Target, a serine/threonine protein kinase from Cystobacterineae (possibly a single domain): MFVGESAWVVLDANQTSTSPVTLYEGNIESILEEDLGLLEAPARLYGRVWTSGPQAIIRYYSAQPMNGGDQVPICAVARLGLGQLRKRPESKPGTAIVDSPHAGVYIVNEFR

Starting antibody Fv, numbered sequentially along each chain: VH: EVQLQQSGPELVKPGASVKISCKASGYTFPYDYTNWMKQSPEKSLEWIGEIDPSDGSTTDNQKFKAKATLTVDKSSSTAYMQLKSLTSEDSAVYYCARDQLAYWGQGTSVTVSS VL: DIVLTQSPASLAVSLGQRATISCRASESVADEFDVQLQWYQQKPGQPPKVLIYAGDFLKSGVPARFSGSGSGTDFSLNIHPVEEDDIAMYFCQQSRSYQQTFGGGTKLEIK

Predicted starting complex, target first:
Amino acid sequence: MFVGESAWVVLDANQTSTSPVTLYEGNIESILEEDLGLLEAPARLYGRVWTSGPQAIIRYYSAQPMNGGDQVPICAVARLGLGQLRKRPESKPGTAIVDSPHAGVYIVNEFR
Amino acid sequence: EVQLQQSGPELVKPGASVKISCKASGYTFPYDYTNWMKQSPEKSLEWIGEIDPSDGSTTDNQKFKAKATLTVDKSSSTAYMQLKSLTSEDSAVYYCARDQLAYWGQGTSVTVSS
Amino acid sequence: DIVLTQSPASLAVSLGQRATISCRASESVADEFDVQLQWYQQKPGQPPKVLIYAGDFLKSGVPARFSGSGSGTDFSLNIHPVEEDDIAMYFCQQSRSYQQTFGGGTKLEIK
Repeated sequence: MFVGESAWVVLDANQTSTSPVTLYEGNIESILEEDLGLLEAPARLYGRVWTSGPQAIIRYYSAQPMNGGDQVPICAVARLGLGQLRKRPESKPGTAIVDSPHAGVYIVNEFR
Repeated sequence: EVQLQQSGPELVKPGASVKISCKASGYTFPYDYTNWMKQSPEKSLEWIGEIDPSDGSTTDNQKFKAKATLTVDKSSSTAYMQLKSLTSEDSAVYYCARDQLAYWGQGTSVTVSS
Repeated sequence: DIVLTQSPASLAVSLGQRATISCRASESVADEFDVQLQWYQQKPGQPPKVLIYAGDFLKSGVPARFSGSGSGTDFSLNIHPVEEDDIAMYFCQQSRSYQQTFGGGTKLEIK
């Protein structure tokens, strides 16, 4: 997996078609909609959501290959365009209501 | 890479309305919001709002909510902004942008002249 | 709204020297996870063009003589070495709040 590789994901495996979608602080499972390097769709990505700021921040640290093999470590972030996932102002503490159930996942060298 | 083509310049009288178009090409439309900006002479840029092309929902700057109406035609990959009840204060260049302001249209000049 | 104050309003720099443009936000546009501040160049008769995003990331295709720095409320755009092609207006923009805002702009000229 190379830095700069990207793919579309469904942000929350439990909320695959709703708009807007409510994300909760803590662990999240996202589903690949496209292959991400050697990870074939619909592989699951395991990450964590932070909701305290005006953006929902998602960092992914591992993936489960579809073939049932061992989890693969990754370093990736969820993004839309130049930014992260904008949180609607009506979001309650510990949550982030975001406009789309889809986002790009991007392989990064390290978290900031 | 997305390319955005805006409609041509408008010279109009006070009280009129104009509808500015922004046609996207170069990638699929459904996942990318269209943003609109105003740039007045000698003023900084102001964000007007954005529209989700999938369902036509908008997030608007309250300053412009009574002035601007955003719409989209998914079949033509074209976003629109209608400005109503025009005054001289609405004379500006208006831009559309996509990919969270990474790609901008060429701008549409609106001149309101009595 | 988050107010962005740019300084100076205009700047004249000799070819090959360094230009530094400042942007100060009325409240933080950064946290430990990310920075939501961009820099744009706008030449006469053209739309703005993104140079720098997330405070210090260079947009693909932008020359390496452009760089961004800063944190919290204080940010800078640096151009070194300055070339004739850099004559333009420069704007900062924040996307930290849903109410996006722009700085007032800085005009760069070659002396």

The site centres on the target's L80–R88 loop, flanked by the W8 and D99–H102 region on the heavy-chain side and by P54–R59 and R112 on the light-chain side. All structures and effects described here are model predictions, untested by experiment. Each mutant is built on and compared with the best design so far, the incumbent.

Heavy-chain Q100->E with light-chain D34->H is expected to reduce affinity. The glutamine hydrogen-bonds to the backbone of target L80 and G83, and the aspartate to target Q84. The mutant cannot be placed reliably, but glutamate's inability to donate hydrogen bonds may contribute.

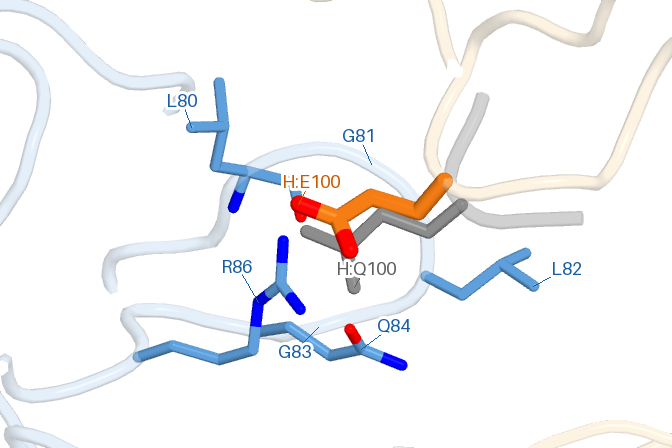
Heavy-chain Q100->E beside target L80–Q84 and R86, with the old side chain gray, the new one orange and target residues blue. Dashes in these pictures mark polar contacts in a single prediction; the text follows the consensus of the predictions, so the two can differ.

Heavy-chain Y31->S with light-chain Y53->Q is also expected to reduce affinity. The tyrosines rest against target W8 and H102, and target L82, respectively. Losing both rings plausibly costs packing, although the mutant's binding mode is uncertain.

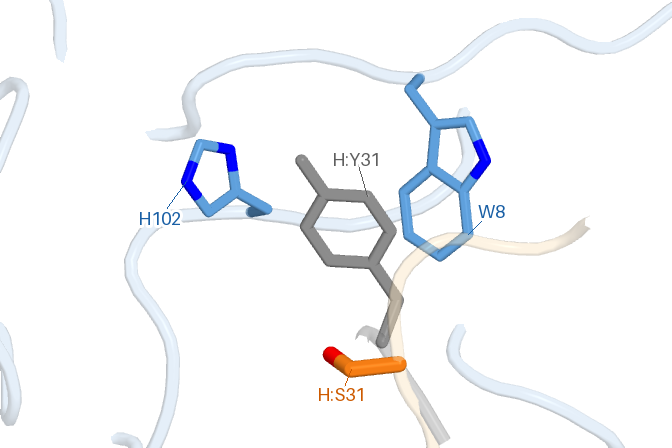
Heavy-chain Y31->S, overlaid on the earlier pose, near target W8 and H102.

Combining heavy-chain E50->R with light-chain R96->V and Y98->L is expected to lower affinity. No dependable pose emerges. Heavy-chain E50 forms a salt bridge with target R86, so charge reversal is a likely liability, though light-chain R96's packing on target P54 is also at stake.

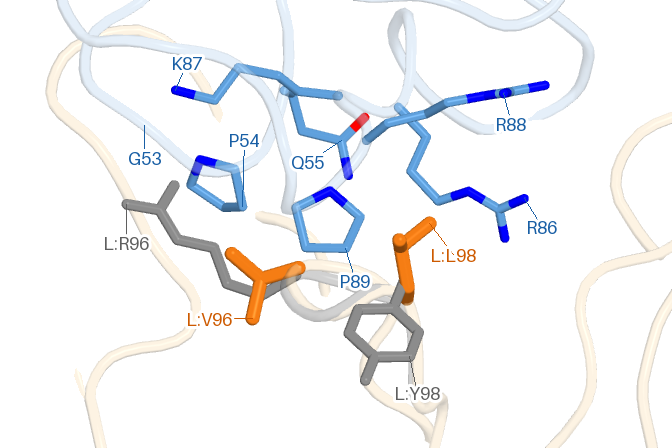
Light-chain R96->V and Y98->L, overlaid on the earlier pose, near target P54, R86 and P89.

Heavy-chain D52->W with Q100->S is expected to enhance affinity, and this mutant becomes the incumbent. In CDR-H2, tryptophan packs against target D99 and S100, where aspartate had no lasting contact. In CDR-H3, the compact serine hydrogen-bonds to the backbone of target L80, G83 and now L82. Heavy-chain D55 also gains a salt bridge to target R88. Either replacement could drive the gain.

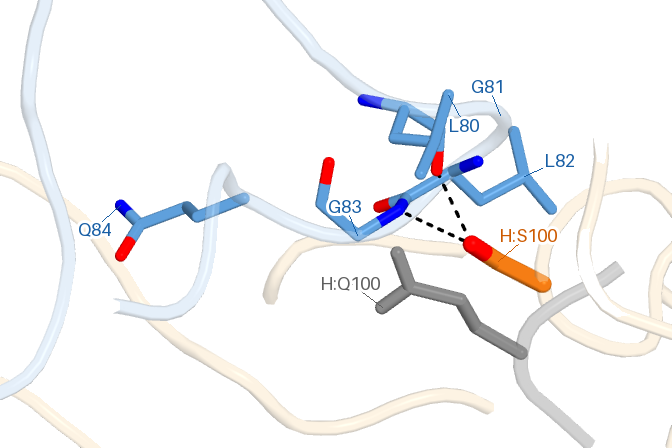
Heavy-chain Q100->S against target L80–Q84.

Heavy-chain W52->Y with light-chain E32->L and R96->Y is expected to enhance affinity, and all three are carried forward. The heavy-chain tyrosine lies against target R88 and D99. Light-chain Y96 retains packing on target P54 but loses a backbone hydrogen bond to target Q55, while light-chain L32 makes no persistent contact. New packing of heavy-chain F29 on target W8, L80 and S100 suggests that the benefit is partly indirect.

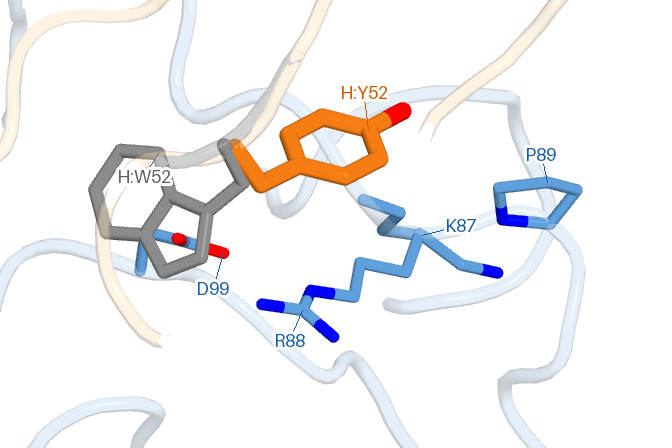
Heavy-chain W52->Y near target R88 and D99, with the old binder overlaid on the new pose.

Reduced affinity is expected from heavy-chain Y33->D with S54->D. The first replacement exchanges a ring lying on target R86 and D99 for a carboxylate close to that same D99. The second forfeits hydrogen bonds to target R88 and D99. Repulsion between acids probably adds to these losses.

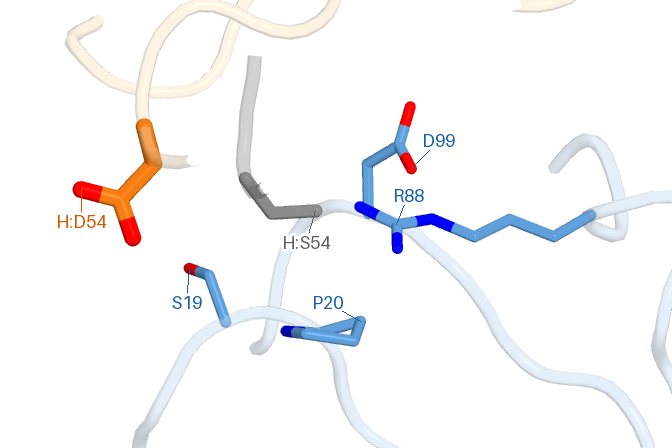
Heavy-chain S54->D near target S19, R88 and D99.

Heavy-chain S100->D with light-chain K59->F is expected to reduce affinity sharply. Both positions still touch target L82, but aspartate loses the serine's contact with target G81, and heavy-chain F29 loses its packing. As with the earlier glutamate, a charge beside this leucine and exposed backbone may be costly, though the phenylalanine could share responsibility.

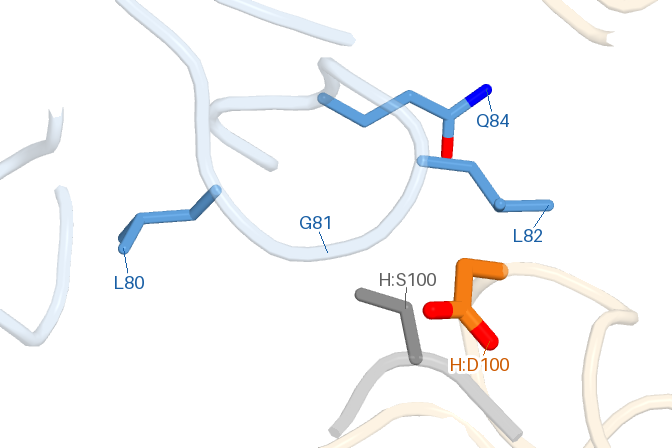
Heavy-chain S100->D beside target L80, G81, L82 and Q84.

Heavy-chain F29->R with Y31->L is expected to leave affinity essentially unchanged, so the incumbent stays. In CDR-H1, leucine gives up the tyrosine's contacts with target S19 and D99–H102. Arginine keeps the packing on target W8 and adds a salt bridge to target E34, which may compensate.

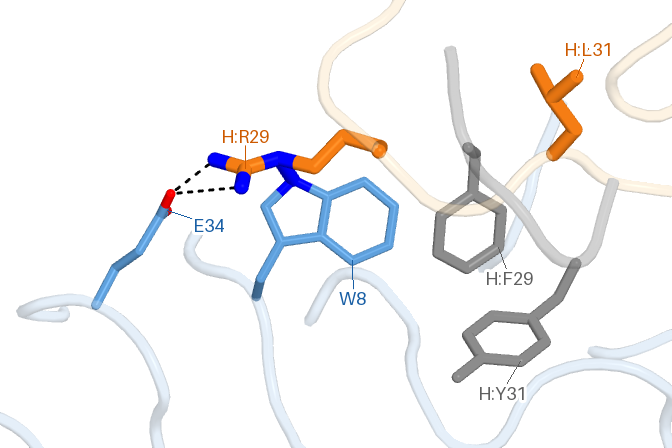
Heavy-chain F29->R and Y31->L with target W8 and E34, the old binder overlaid on the new pose.

Heavy-chain F29->S and Y31->D, together with light-chain Q36->D, are expected to reduce affinity. The serine still touches target W8, and the aspartates hydrogen-bond to target S100 and Q84, respectively. These small groups apparently cannot make up for two broad rings, and heavy-chain contacts with target R88 are lost as well.

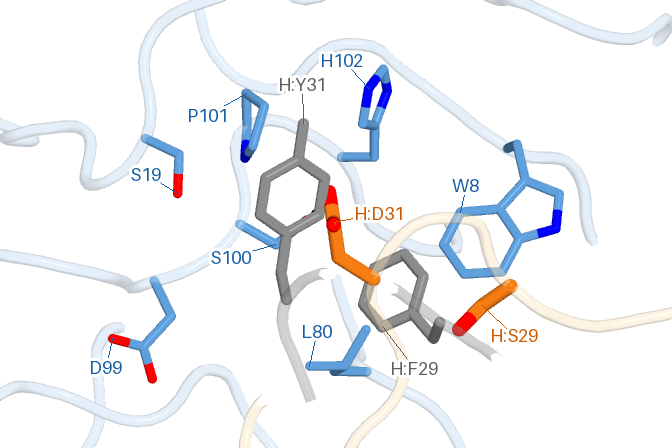
Heavy-chain F29->S and Y31->D near target W8, L80 and D99–H102.

Affinity is expected to fall with light-chain S95->N and S97->I. These CDR-L3 serines supply a hydrogen bond to target Q84 and backbone hydrogen bonds to target R86. Asparagine only grazes target L82 and G83, and isoleucine leans on target P54, suggesting that larger side chains disturb a close polar fit.

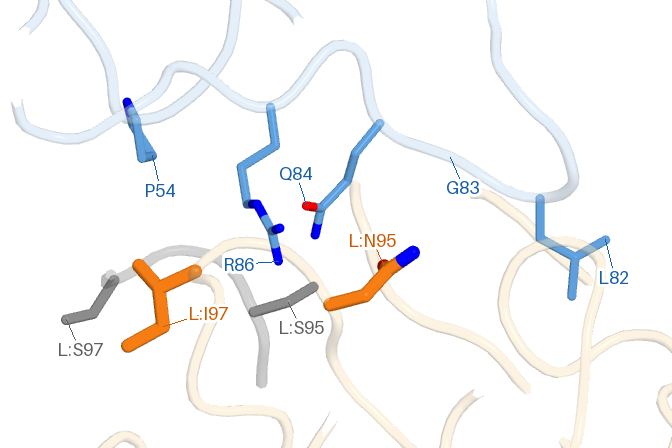
Light-chain S95->N and S97->I near target P54, Q84 and R86.

Heavy-chain Y31->F with D55->L is expected to reduce affinity. Of the tyrosine's contacts along target S19 and D99–H102, phenylalanine keeps only H102. Leucine trades the salt bridge to target R88 for packing on target S19 and P20. Greater hydrophobicity appears a poor exchange on this polar surface.

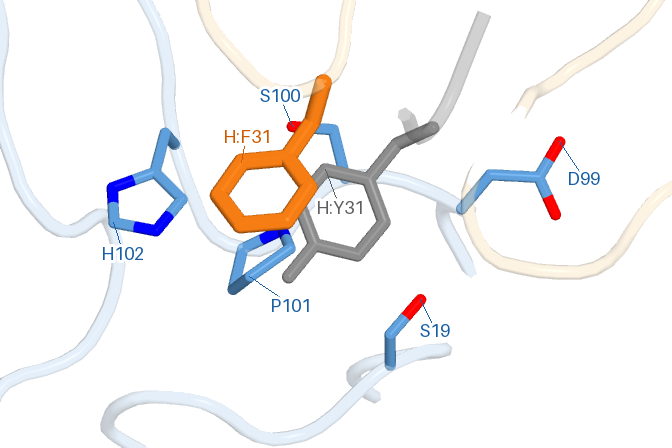
Heavy-chain Y31->F near target S19 and D99–H102.

For heavy-chain D55->S with S57->N, affinity is expected to drop. Asparagine touches target R88 and hydrogen-bonds to target D99, but the original salt bridge and hydrogen bond to that arginine disappear. Both mutants lacking heavy-chain D55 fare worse, consistent with a useful charge pair in this incumbent.

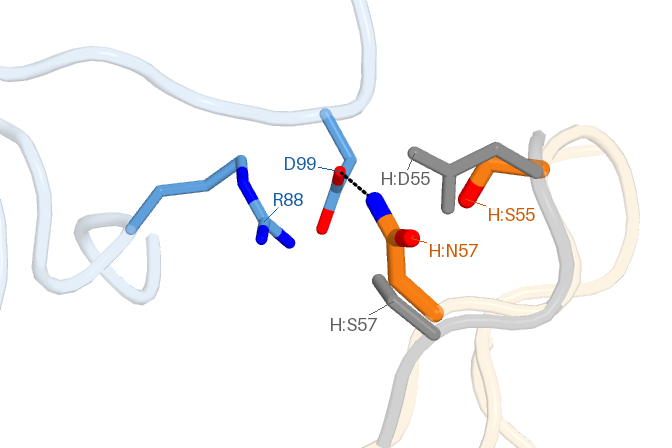
Heavy-chain D55->S and S57->N near target R88 and D99, with the old binder overlaid on the new pose.

Little change in affinity is expected from heavy-chain F29->S with light-chain D34->E, and neither is kept. Serine sheds nearly all the ring's packing on target W8, L80 and S100. The longer CDR-L1 acid leaves target Q55 and I57 and forms a salt bridge with target R79, so a loss and a gain may cancel.

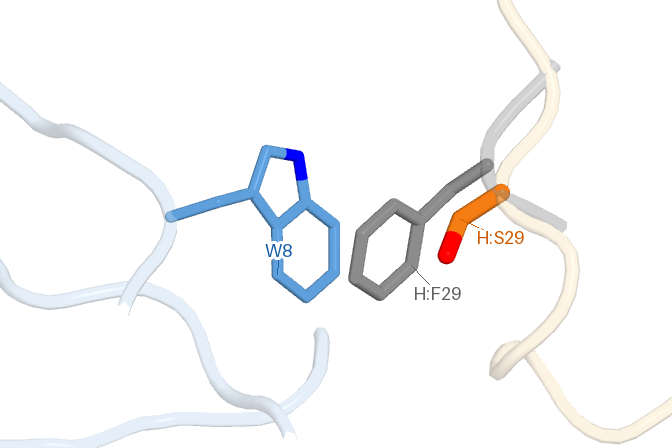
Heavy-chain F29->S near target W8, with the old binder overlaid on the new pose.

Heavy-chain P30->K, Y52->W and S57->H are expected to leave affinity about the same, and the incumbent stands. Neither proline nor lysine engages the target steadily. Tryptophan adds hydrogen bonds to target S19 and the D99 backbone, but histidine merely packs on target R88 where serine hydrogen-bonded, and heavy-chain F29 loses some contacts, possibly offsetting the gain.

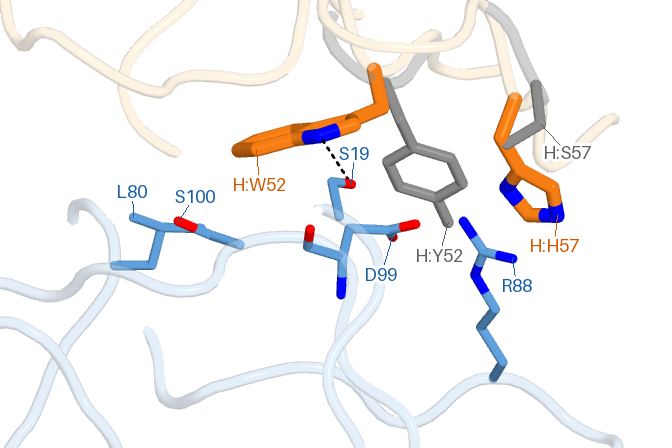
Heavy-chain Y52->W and S57->H near target S19, R88 and D99, with the old binder overlaid on the new pose.

Light-chain F33->G with D34->E is expected to enhance affinity, giving a new incumbent. Glycine surrenders the ring's packing on target W50, I57 and R59. Glutamate retains contact with target I57 and gains a salt bridge to target R79 and a backbone hydrogen bond to target Q55. Light-chain L32 and Q36 add hydrogen bonds to target R59 and G83, respectively. Glycine may let CDR-L1 settle differently, but neither replacement is tested alone.

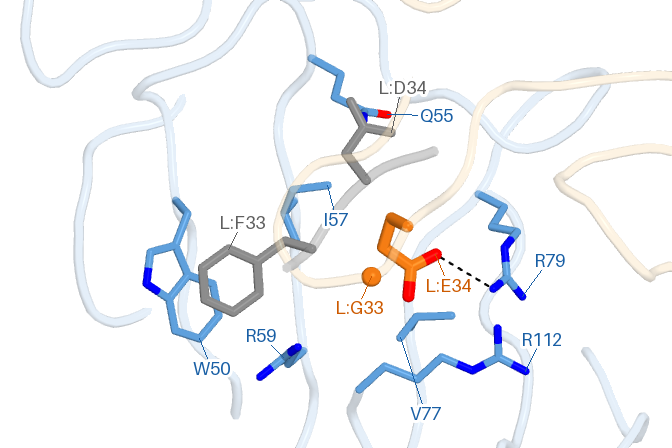
Light-chain F33->G and D34->E near target W50, Q55, I57, R59 and R79.

Light-chain Y53->W with Y98->F is expected to reduce affinity. The framework tryptophan extends its packing from target L82 to R79 and Y106. Phenylalanine, however, loses the tyrosine's hydrogen bond to the target K87 backbone and its contacts with target P54 and P89. The missing hydroxyl is a plausible cause, though tryptophan's bulk may also matter.

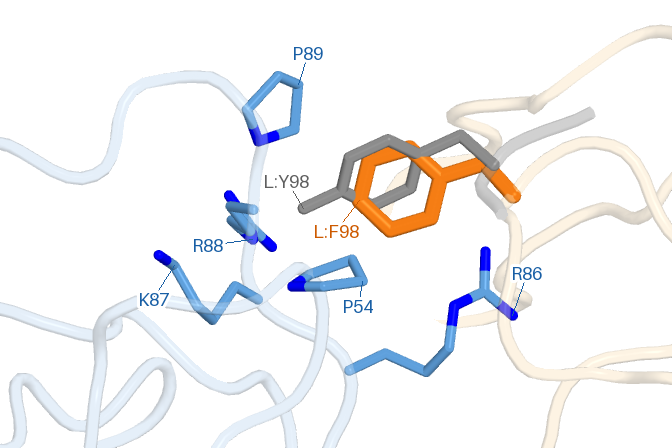
Light-chain Y98->F near target P54 and R86–P89.

Heavy-chain Y52->W with S57->H is expected to have no appreciable effect on affinity, and the incumbent is retained. Tryptophan adds a hydrogen bond to target S19 and packing on target S100, while histidine reaches target R88. Some CDR-H1 contacts disappear and others form, so the interface seems rearranged rather than improved.

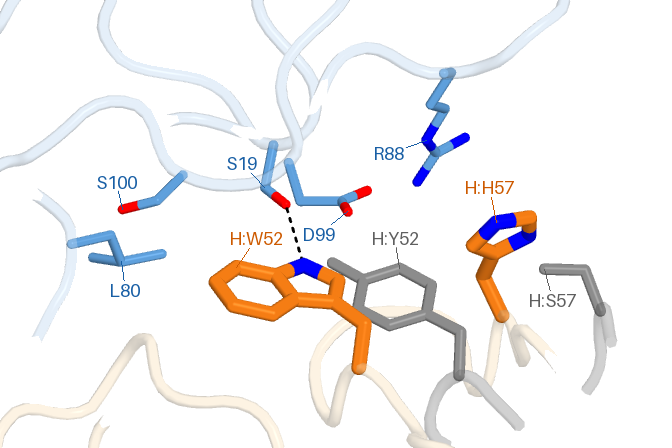
Heavy-chain Y52->W and S57->H near target S19, R88, D99 and S100.

The best design carries heavy-chain D52->Y and Q100->S and light-chain E32->L, F33->G, D34->E and R96->Y. Its interface is modelled with confidence, and it is expected to enhance affinity greatly over the starting antibody.

Final sequence: VH: EVQLQQSGPELVKPGASVKISCKASGYTFPYDYTNWMKQSPEKSLEWIGEIYPSDGSTTDNQKFKAKATLTVDKSSSTAYMQLKSLTSEDSAVYYCARDSLAYWGQGTSVTVSS VL: DIVLTQSPASLAVSLGQRATISCRASESVADLGEVQLQWYQQKPGQPPKVLIYAGDFLKSGVPARFSGSGSGTDFSLNIHPVEEDDIAMYFCQQSYSYQQTFGGGTKLEIK

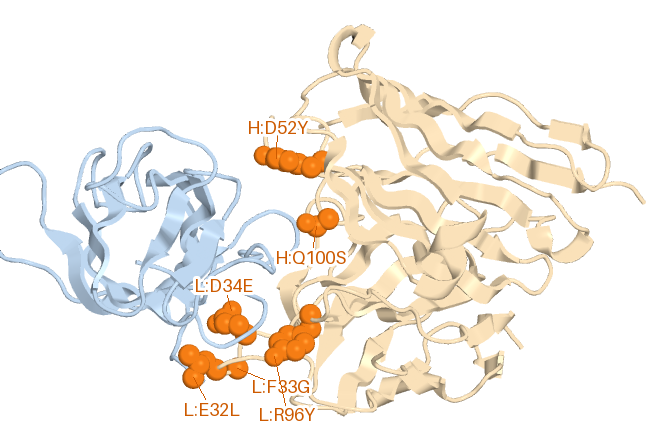
The final complex, with the target pale blue, the binder pale orange and side chains that differ from the start as orange spheres.

Because replacements always come in groups, individual preferences remain inferences. At the centre, the predictions favor a small, neutral residue at heavy-chain 100, with heavy-chain A102 and light-chain Q38 and Y53 also surrounding target L82. They favor acids facing the target's arginines: heavy-chain E50 for R86, light-chain E34 for R79 and light-chain D56 for R112. Heavy-chain D55 also seems worth keeping, although its salt bridge is not a steady feature of the final model.

Around target D99–P101, the predictions favor tyrosines at heavy-chain 31 and 33 and either tyrosine or tryptophan at 52, while heavy-chain 29 is more permissive. On the light-chain side, they favor glycine at 33 alongside L32, which ends up against target W50 and I57, serines at 95 and 97, and tyrosines at 96 and 98 over target P54. They disfavor acids at heavy-chain 100 or beside target D99, a positive charge opposite target R86, and loss of the hydroxyl from light-chain Y98.